Interviewer: What surface of the target does the binder cover?

Designer: A sheet of strands on CyaY, the iron-sulfur cluster assembly protein from Buchnera aphidicola, and an adjoining loop. The binder lays its second helix across them, with its first helix alongside. Every structure and binding effect here is computed, not measured.

Interviewer: The target sequence is MHDIMFHKKIKKTLSTIEEVLNNNNKNIDFDYLLLDNMLEITFSNNKKIILTSQIFLKQLWIATSNQGYHLLYKKRTWICIRSKKTIKKILKKEFFIQTNYLFKLNLLNNI

The starting minibinder is RRRRRDRREEFLELLEELPERGFSDDIYFILLRAYIAVEETGDVDSLREFAAEVSDDDDVDDDDLKIAVRMLLRALRRRAR

Predicted complex (target, then binder):
Amino acid sequence: MHDIMFHKKIKKTLSTIEEVLNNNNKNIDFDYLLLDNMLEITFSNNKKIILTSQIFLKQLWIATSNQGYHLLYKKRTWICIRSKKTIKKILKKEFFIQTNYLFKLNLLNNI
Amino acid sequence: RRRRRDRREEFLELLEELPERGFSDDIYFILLRAYIAVEETGDVDSLREFAAEVSDDDDVDDDDLKIAVRMLLRALRRRAR
């Protein structure tokens, strides 16, 4: 994947996750900070999830204090190298752990 | 308006400078996770311990990790004043 294509995919992915957050904001208190290559989410229990890009590896990284995920873009979605789980499955789990609320993640079907 | 954004942006900027200073991408990711733990606990002085715990599964240069931790601790402690 060319660097330009990777950047576009990262920006689309992070903005889509931002839209997911905004769509679930009515019932859950959280903050986020979106930068060009990074999205930081802070939940009301002060727990954080950071998504950031690594352009040299063409990877999306998702970090919490307890877990780290390295994702490659394959078959029109981000897939964790180690676990083979999709970004949707990863975020569904991590958002539920922090909030005890099942986020609506349909927008992530078509990244 | 929250001032946590300014401290957070400065720390993340320093983290993103690590590749330019010759540190590996693995060190960057270890310190990102350790930073998250520091922010969650409020225990800035435990950054080294968090970094060590996170790095267990990674093959990183221990001396480089120690240097990067010292840089970030200096920045974090300066902001705490």

What does R33E do? The binder's R33 hydrogen-bonds to the backbone of target T64, N66 and Q67, and lies against Q67 and G68.

Designer: It is predicted to diminish binding, and the mutant has no reliable placement. Glutamate cannot donate hydrogen bonds to backbone carbonyls as arginine can, which may be why.

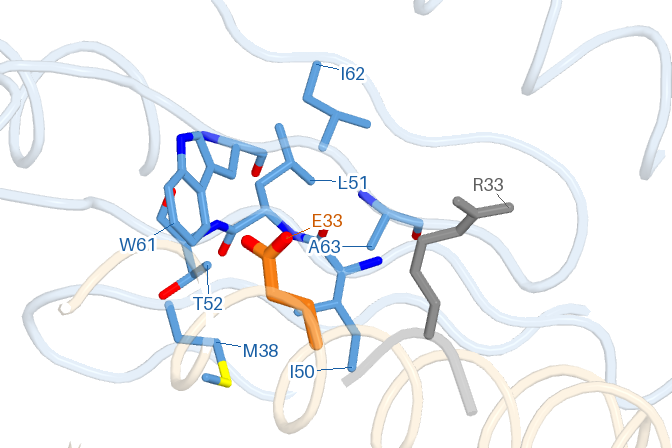
R33E overlaid on the earlier pose near target I50, W61 and A63, with the old side chain gray, the new one orange and target residues blue. Only one of the repeated predictions is pictured each time, with dashes for its possible hydrogen bonds; some don't hold up in repeat predictions, and the text doesn't count them.

Interviewer: And Y35Q? That tyrosine rests on the target's I50.

Designer: The change is computed to be unfavorable, and the docking becomes uncertain. A polar amide probably covers isoleucine less well than an aromatic ring does.

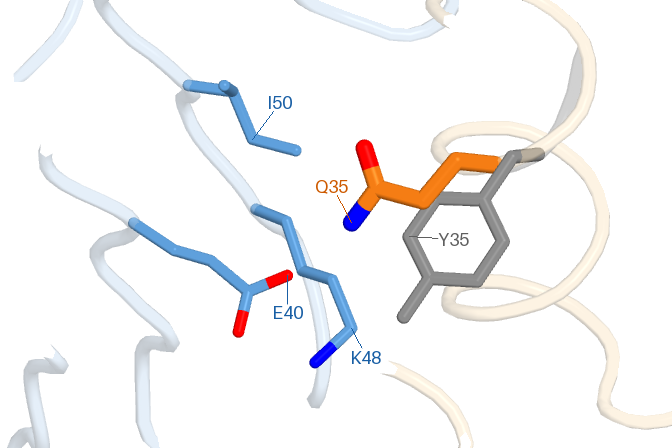
Y35Q overlaid on the earlier pose, with target E40, K48 and I50.

Interviewer: Take E40N. The binder's E40 forms a salt bridge with target K47 and hydrogen-bonds to S65 and the K48 backbone.

Designer: Binding is predicted to diminish, again without a dependable pose. Asparagine is shorter and neutral, so it gives up the charge pairing and may not reach the other partners.

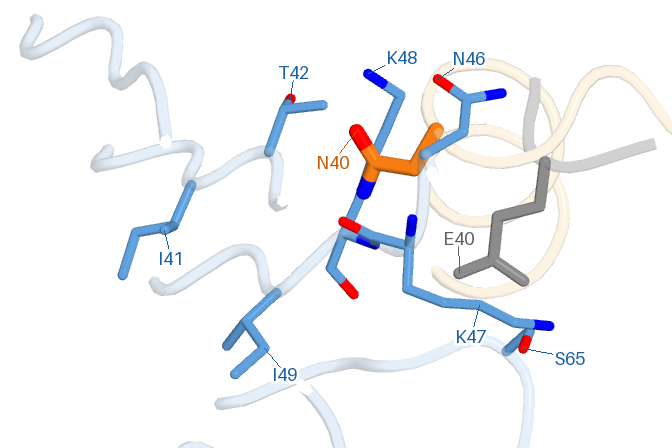
E40N overlaid on the earlier pose, with target K47, K48 and S65.

Interviewer: What about P19H with F29M? P19 has no steady partner, while F29 sits against target W61, A63, G68 and H70.

Designer: The pair is predicted to boost binding and becomes the best design so far. H19 reaches target F56, and M29 keeps W61, G68 and H70 but leaves A63. Elsewhere, binder R8 gains target M38 and no longer lies near the like-charged K48, though D25 and R33 lose hydrogen bonds to Q54 and T64, respectively. The added ring contact or methionine's flexibility could help, but neither change is tested alone.

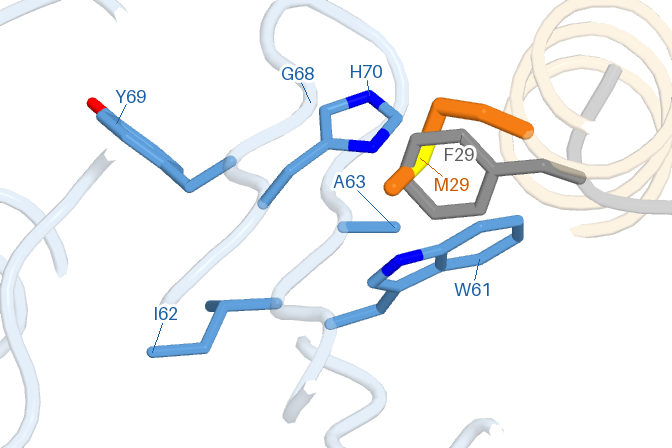
F29M, with target W61, A63, G68 and H70.

Interviewer: On that design, R33 bonds to the target's N66 backbone and leans on Q67. How does R33I fare?

Designer: It is computed to be strongly unfavorable, with no trustworthy pose. Isoleucine's side chain offers the loop no hydrogen bond, a likely cost.

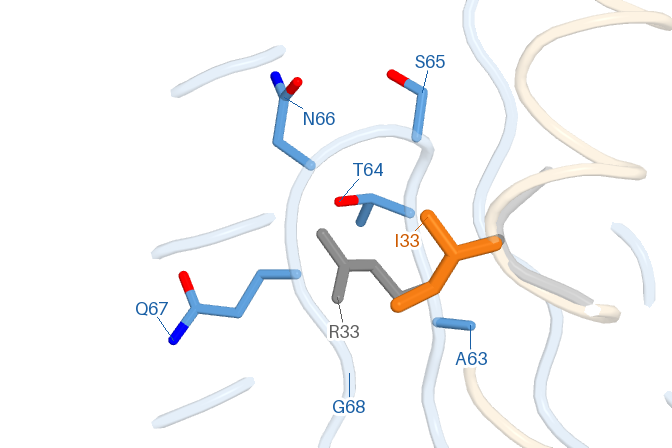
R33I beside the target segment from A63 to G68.

Interviewer: And D25W with R33T? D25 touches target L57 and W61, and R33 holds N66 and Q67.

Designer: Together they are predicted to diminish binding sharply, and the placement is unresolved. Threonine may be too short for the loop, or tryptophan too bulky, but the effects cannot be separated.

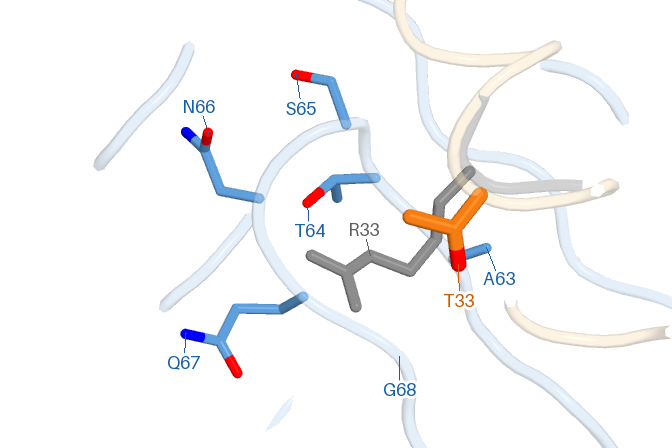
R33T overlaid on the earlier pose, with target A63 through G68.

Interviewer: Does R33Y suit that spot beside target N66 and Q67?

Designer: It is computed to be highly unfavorable, and no pose is convincing. Tyrosine is long, but its rigid ring presumably cannot follow arginine's path to the backbone.

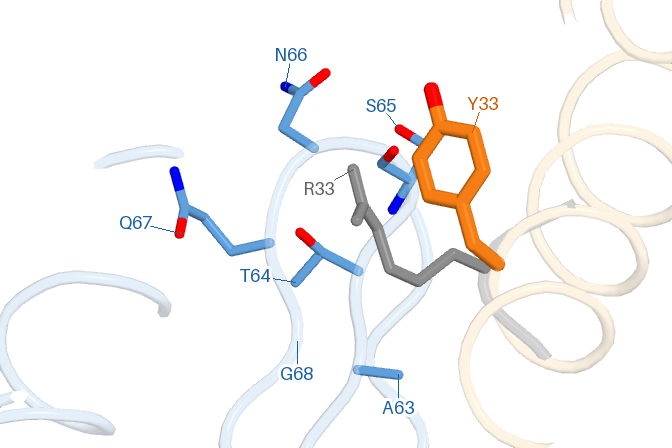
R33Y overlaid on the earlier pose, with target A63 through G68.

Interviewer: What of I36V? The isoleucine nestles among target I50, A63, T64 and S65.

Designer: That is predicted to diminish binding. Valine keeps those neighbors and adds K48, but with one carbon fewer it may fill the space less snugly. The binder's E39 also comes near the target's E40, a like charge.

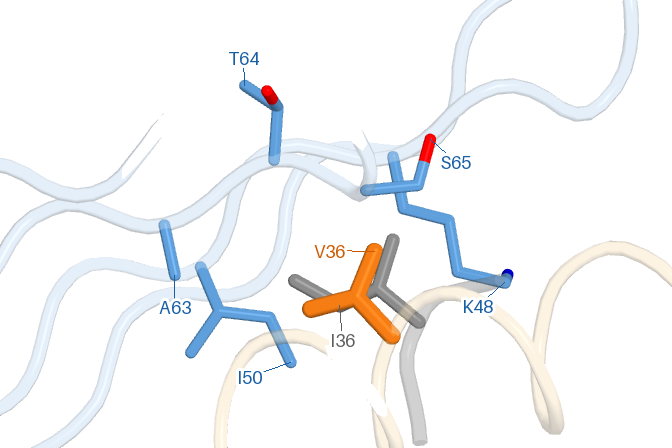
I36V, with target K48, I50, A63, T64 and S65.

Interviewer: And R33V, replacing the arginine that meets target N66 and Q67?

Designer: Predicted binding is greatly diminished, and the binder finds no clear position. Valine seems to lack both the reach and the hydrogen-bond donors.

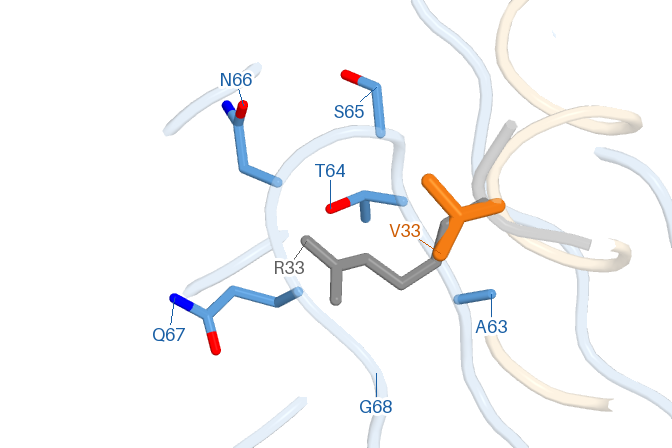
R33V overlaid on the earlier pose, with target A63 through G68.

Interviewer: The binder's L31 makes no lasting contact with the target. What happens with L31I?

Designer: It is computed to be favorable and joins the best design so far. I31 also stays clear of the target, but binder R8, L12 and Y28 gain packing on target E40, L35 and Q54, respectively. The helices may settle differently, though the position's own contacts explain nothing.

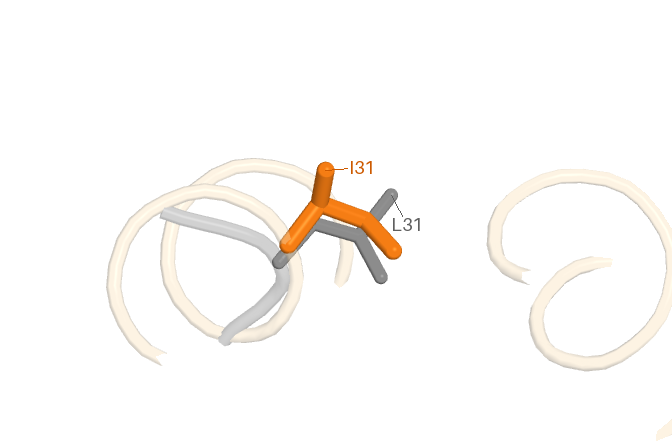
L31I, with no target residue close enough to be drawn.

Interviewer: R33 now bonds to the backbone of target S65 and N66 and touches Q67. What does R33Q do?

Designer: It is predicted to diminish binding. Glutamine does hydrogen-bond to the backbone, at T64 and Q67, but loses the packing on Q67. Donating hydrogen bonds is apparently not enough, and arginine's length or charge may matter too.

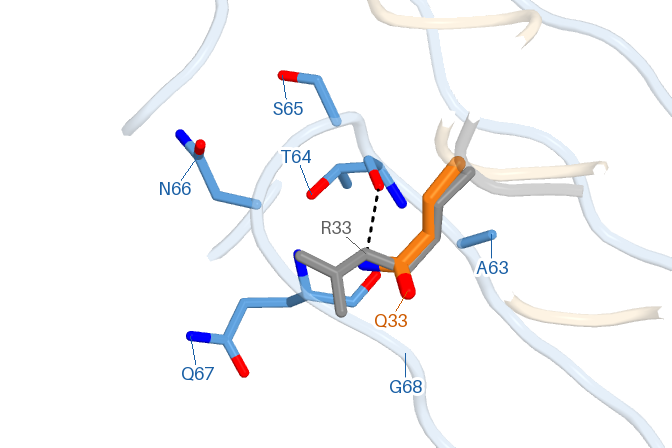
R33Q beside the target segment from A63 to G68.

Interviewer: How about Y28S? The tyrosine lies against target Q54 and W61.

Designer: It is predicted to boost binding greatly, making this mutant the best design so far. Serine keeps only W61. The binder's E40 gains packing on target K48, while L12 loses L35 and E39 loses a backbone hydrogen bond to N46. These contacts do not account for the gain, but perhaps a smaller residue lets the helix seat more comfortably.

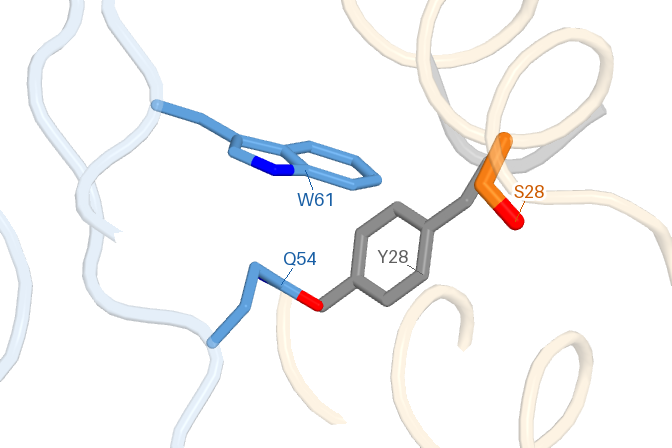
Y28S, with target Q54 and W61.

Interviewer: And A37V, where alanine just grazes the target's S65?

Designer: Predicted binding is about the same, so alanine stays. Valine packs against S65, but binder R33 loses its hold on N66, and the two effects may cancel.

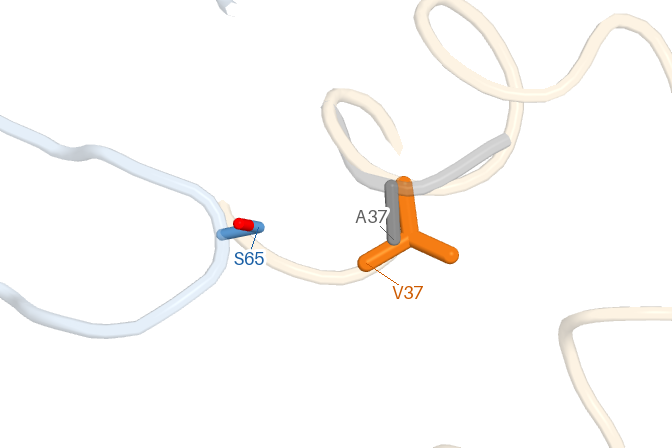
A37V, with target S65.

Interviewer: The binder's R8 touches target L33 and M38 and forms a salt bridge with target E40. What does R8D bring?

Designer: It is computed to be roughly neutral and is not kept. D8 retains M38 but faces the like charge of E40. Binder R4 appears to compensate, packing on target L33 and E40 and pairing with target D31.

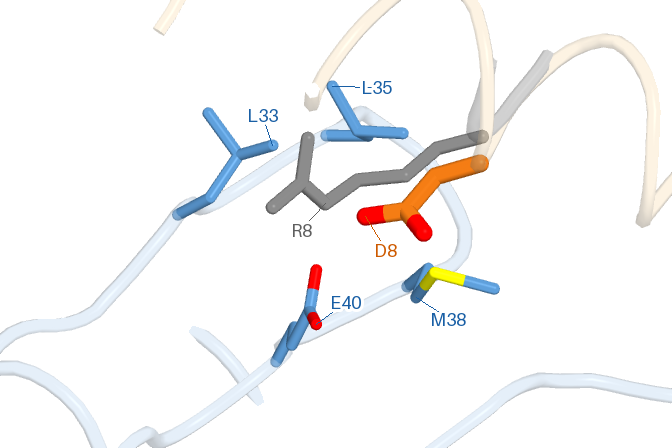
R8D, with target L33, L35, M38 and E40.

Interviewer: What about L32I? The leucine covers target I50 and A63.

Designer: That change is computed to be unfavorable. Isoleucine keeps A63 but trades I50 for W61, while binder D25 loses L57 and R33 loses packing on N66. Branching nearer the backbone probably fits this patch less well.

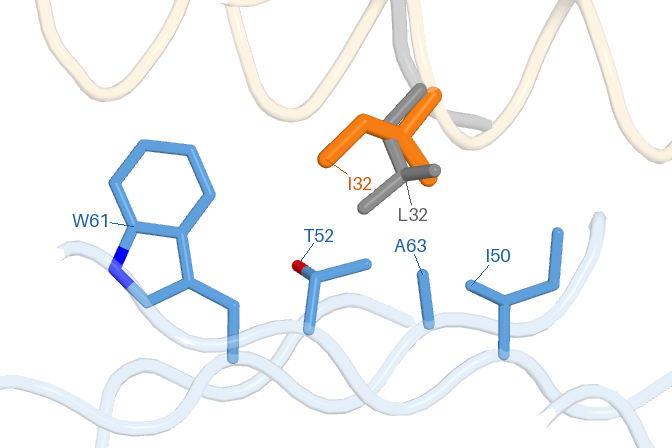
L32I, with target I50, T52, W61 and A63.

Interviewer: And E39Q? The binder's E39 leans on target K48, close to the target's acidic E40.

Designer: Predicted binding hardly moves, so glutamate remains. Glutamine keeps the K48 contact and removes the like-charge pairing, suggesting that charge matters little here.

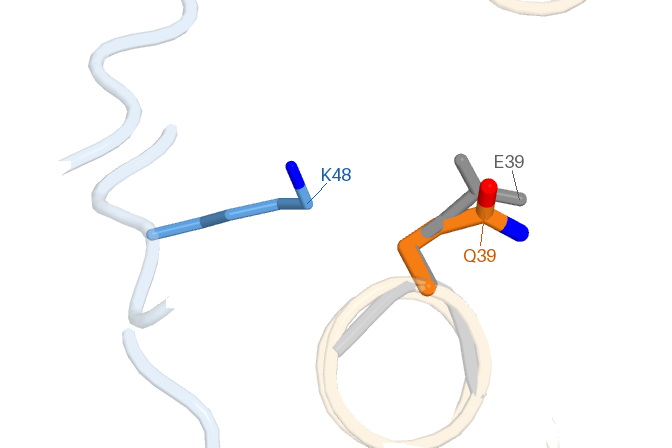
E39Q, with target K48.

Interviewer: Which design is best overall?

Designer: The one carrying P19H, Y28S, F29M and L31I. It is predicted to boost binding greatly over the start, with a confidently modelled interface.

Its sequence is RRRRRDRREEFLELLEELHERGFSDDISMIILRAYIAVEETGDVDSLREFAAEVSDDDDVDDDDLKIAVRMLLRALRRRAR

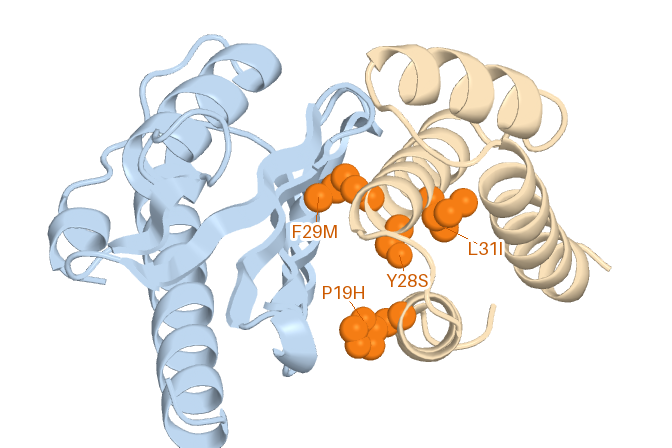
The final complex, with the target pale blue, the binder pale orange and the side chains that differ from the start as orange spheres.

Interviewer: So what does this target want from a binder?

Designer: The predictions favor a helix with L32, Y35 and I36 forming a hydrophobic cover over target I50 and A63. Beside that cover, they favor arginine at 33 for the backbone of the target's S65 and N66 loop, and glutamate at 40 for target K47, K48 and S65. They prefer serine to tyrosine at 28, against target W61, and isoleucine at 31, away from the target. Methionine at 29 and histidine at 19 are supported only as a pair. Binder positions 8, 37 and 39 tolerate the changes tried.

The predictions argue against replacing R33, putting a shorter, neutral residue at 40 or a polar amide at 35, and even modestly reshaping L32 or I36.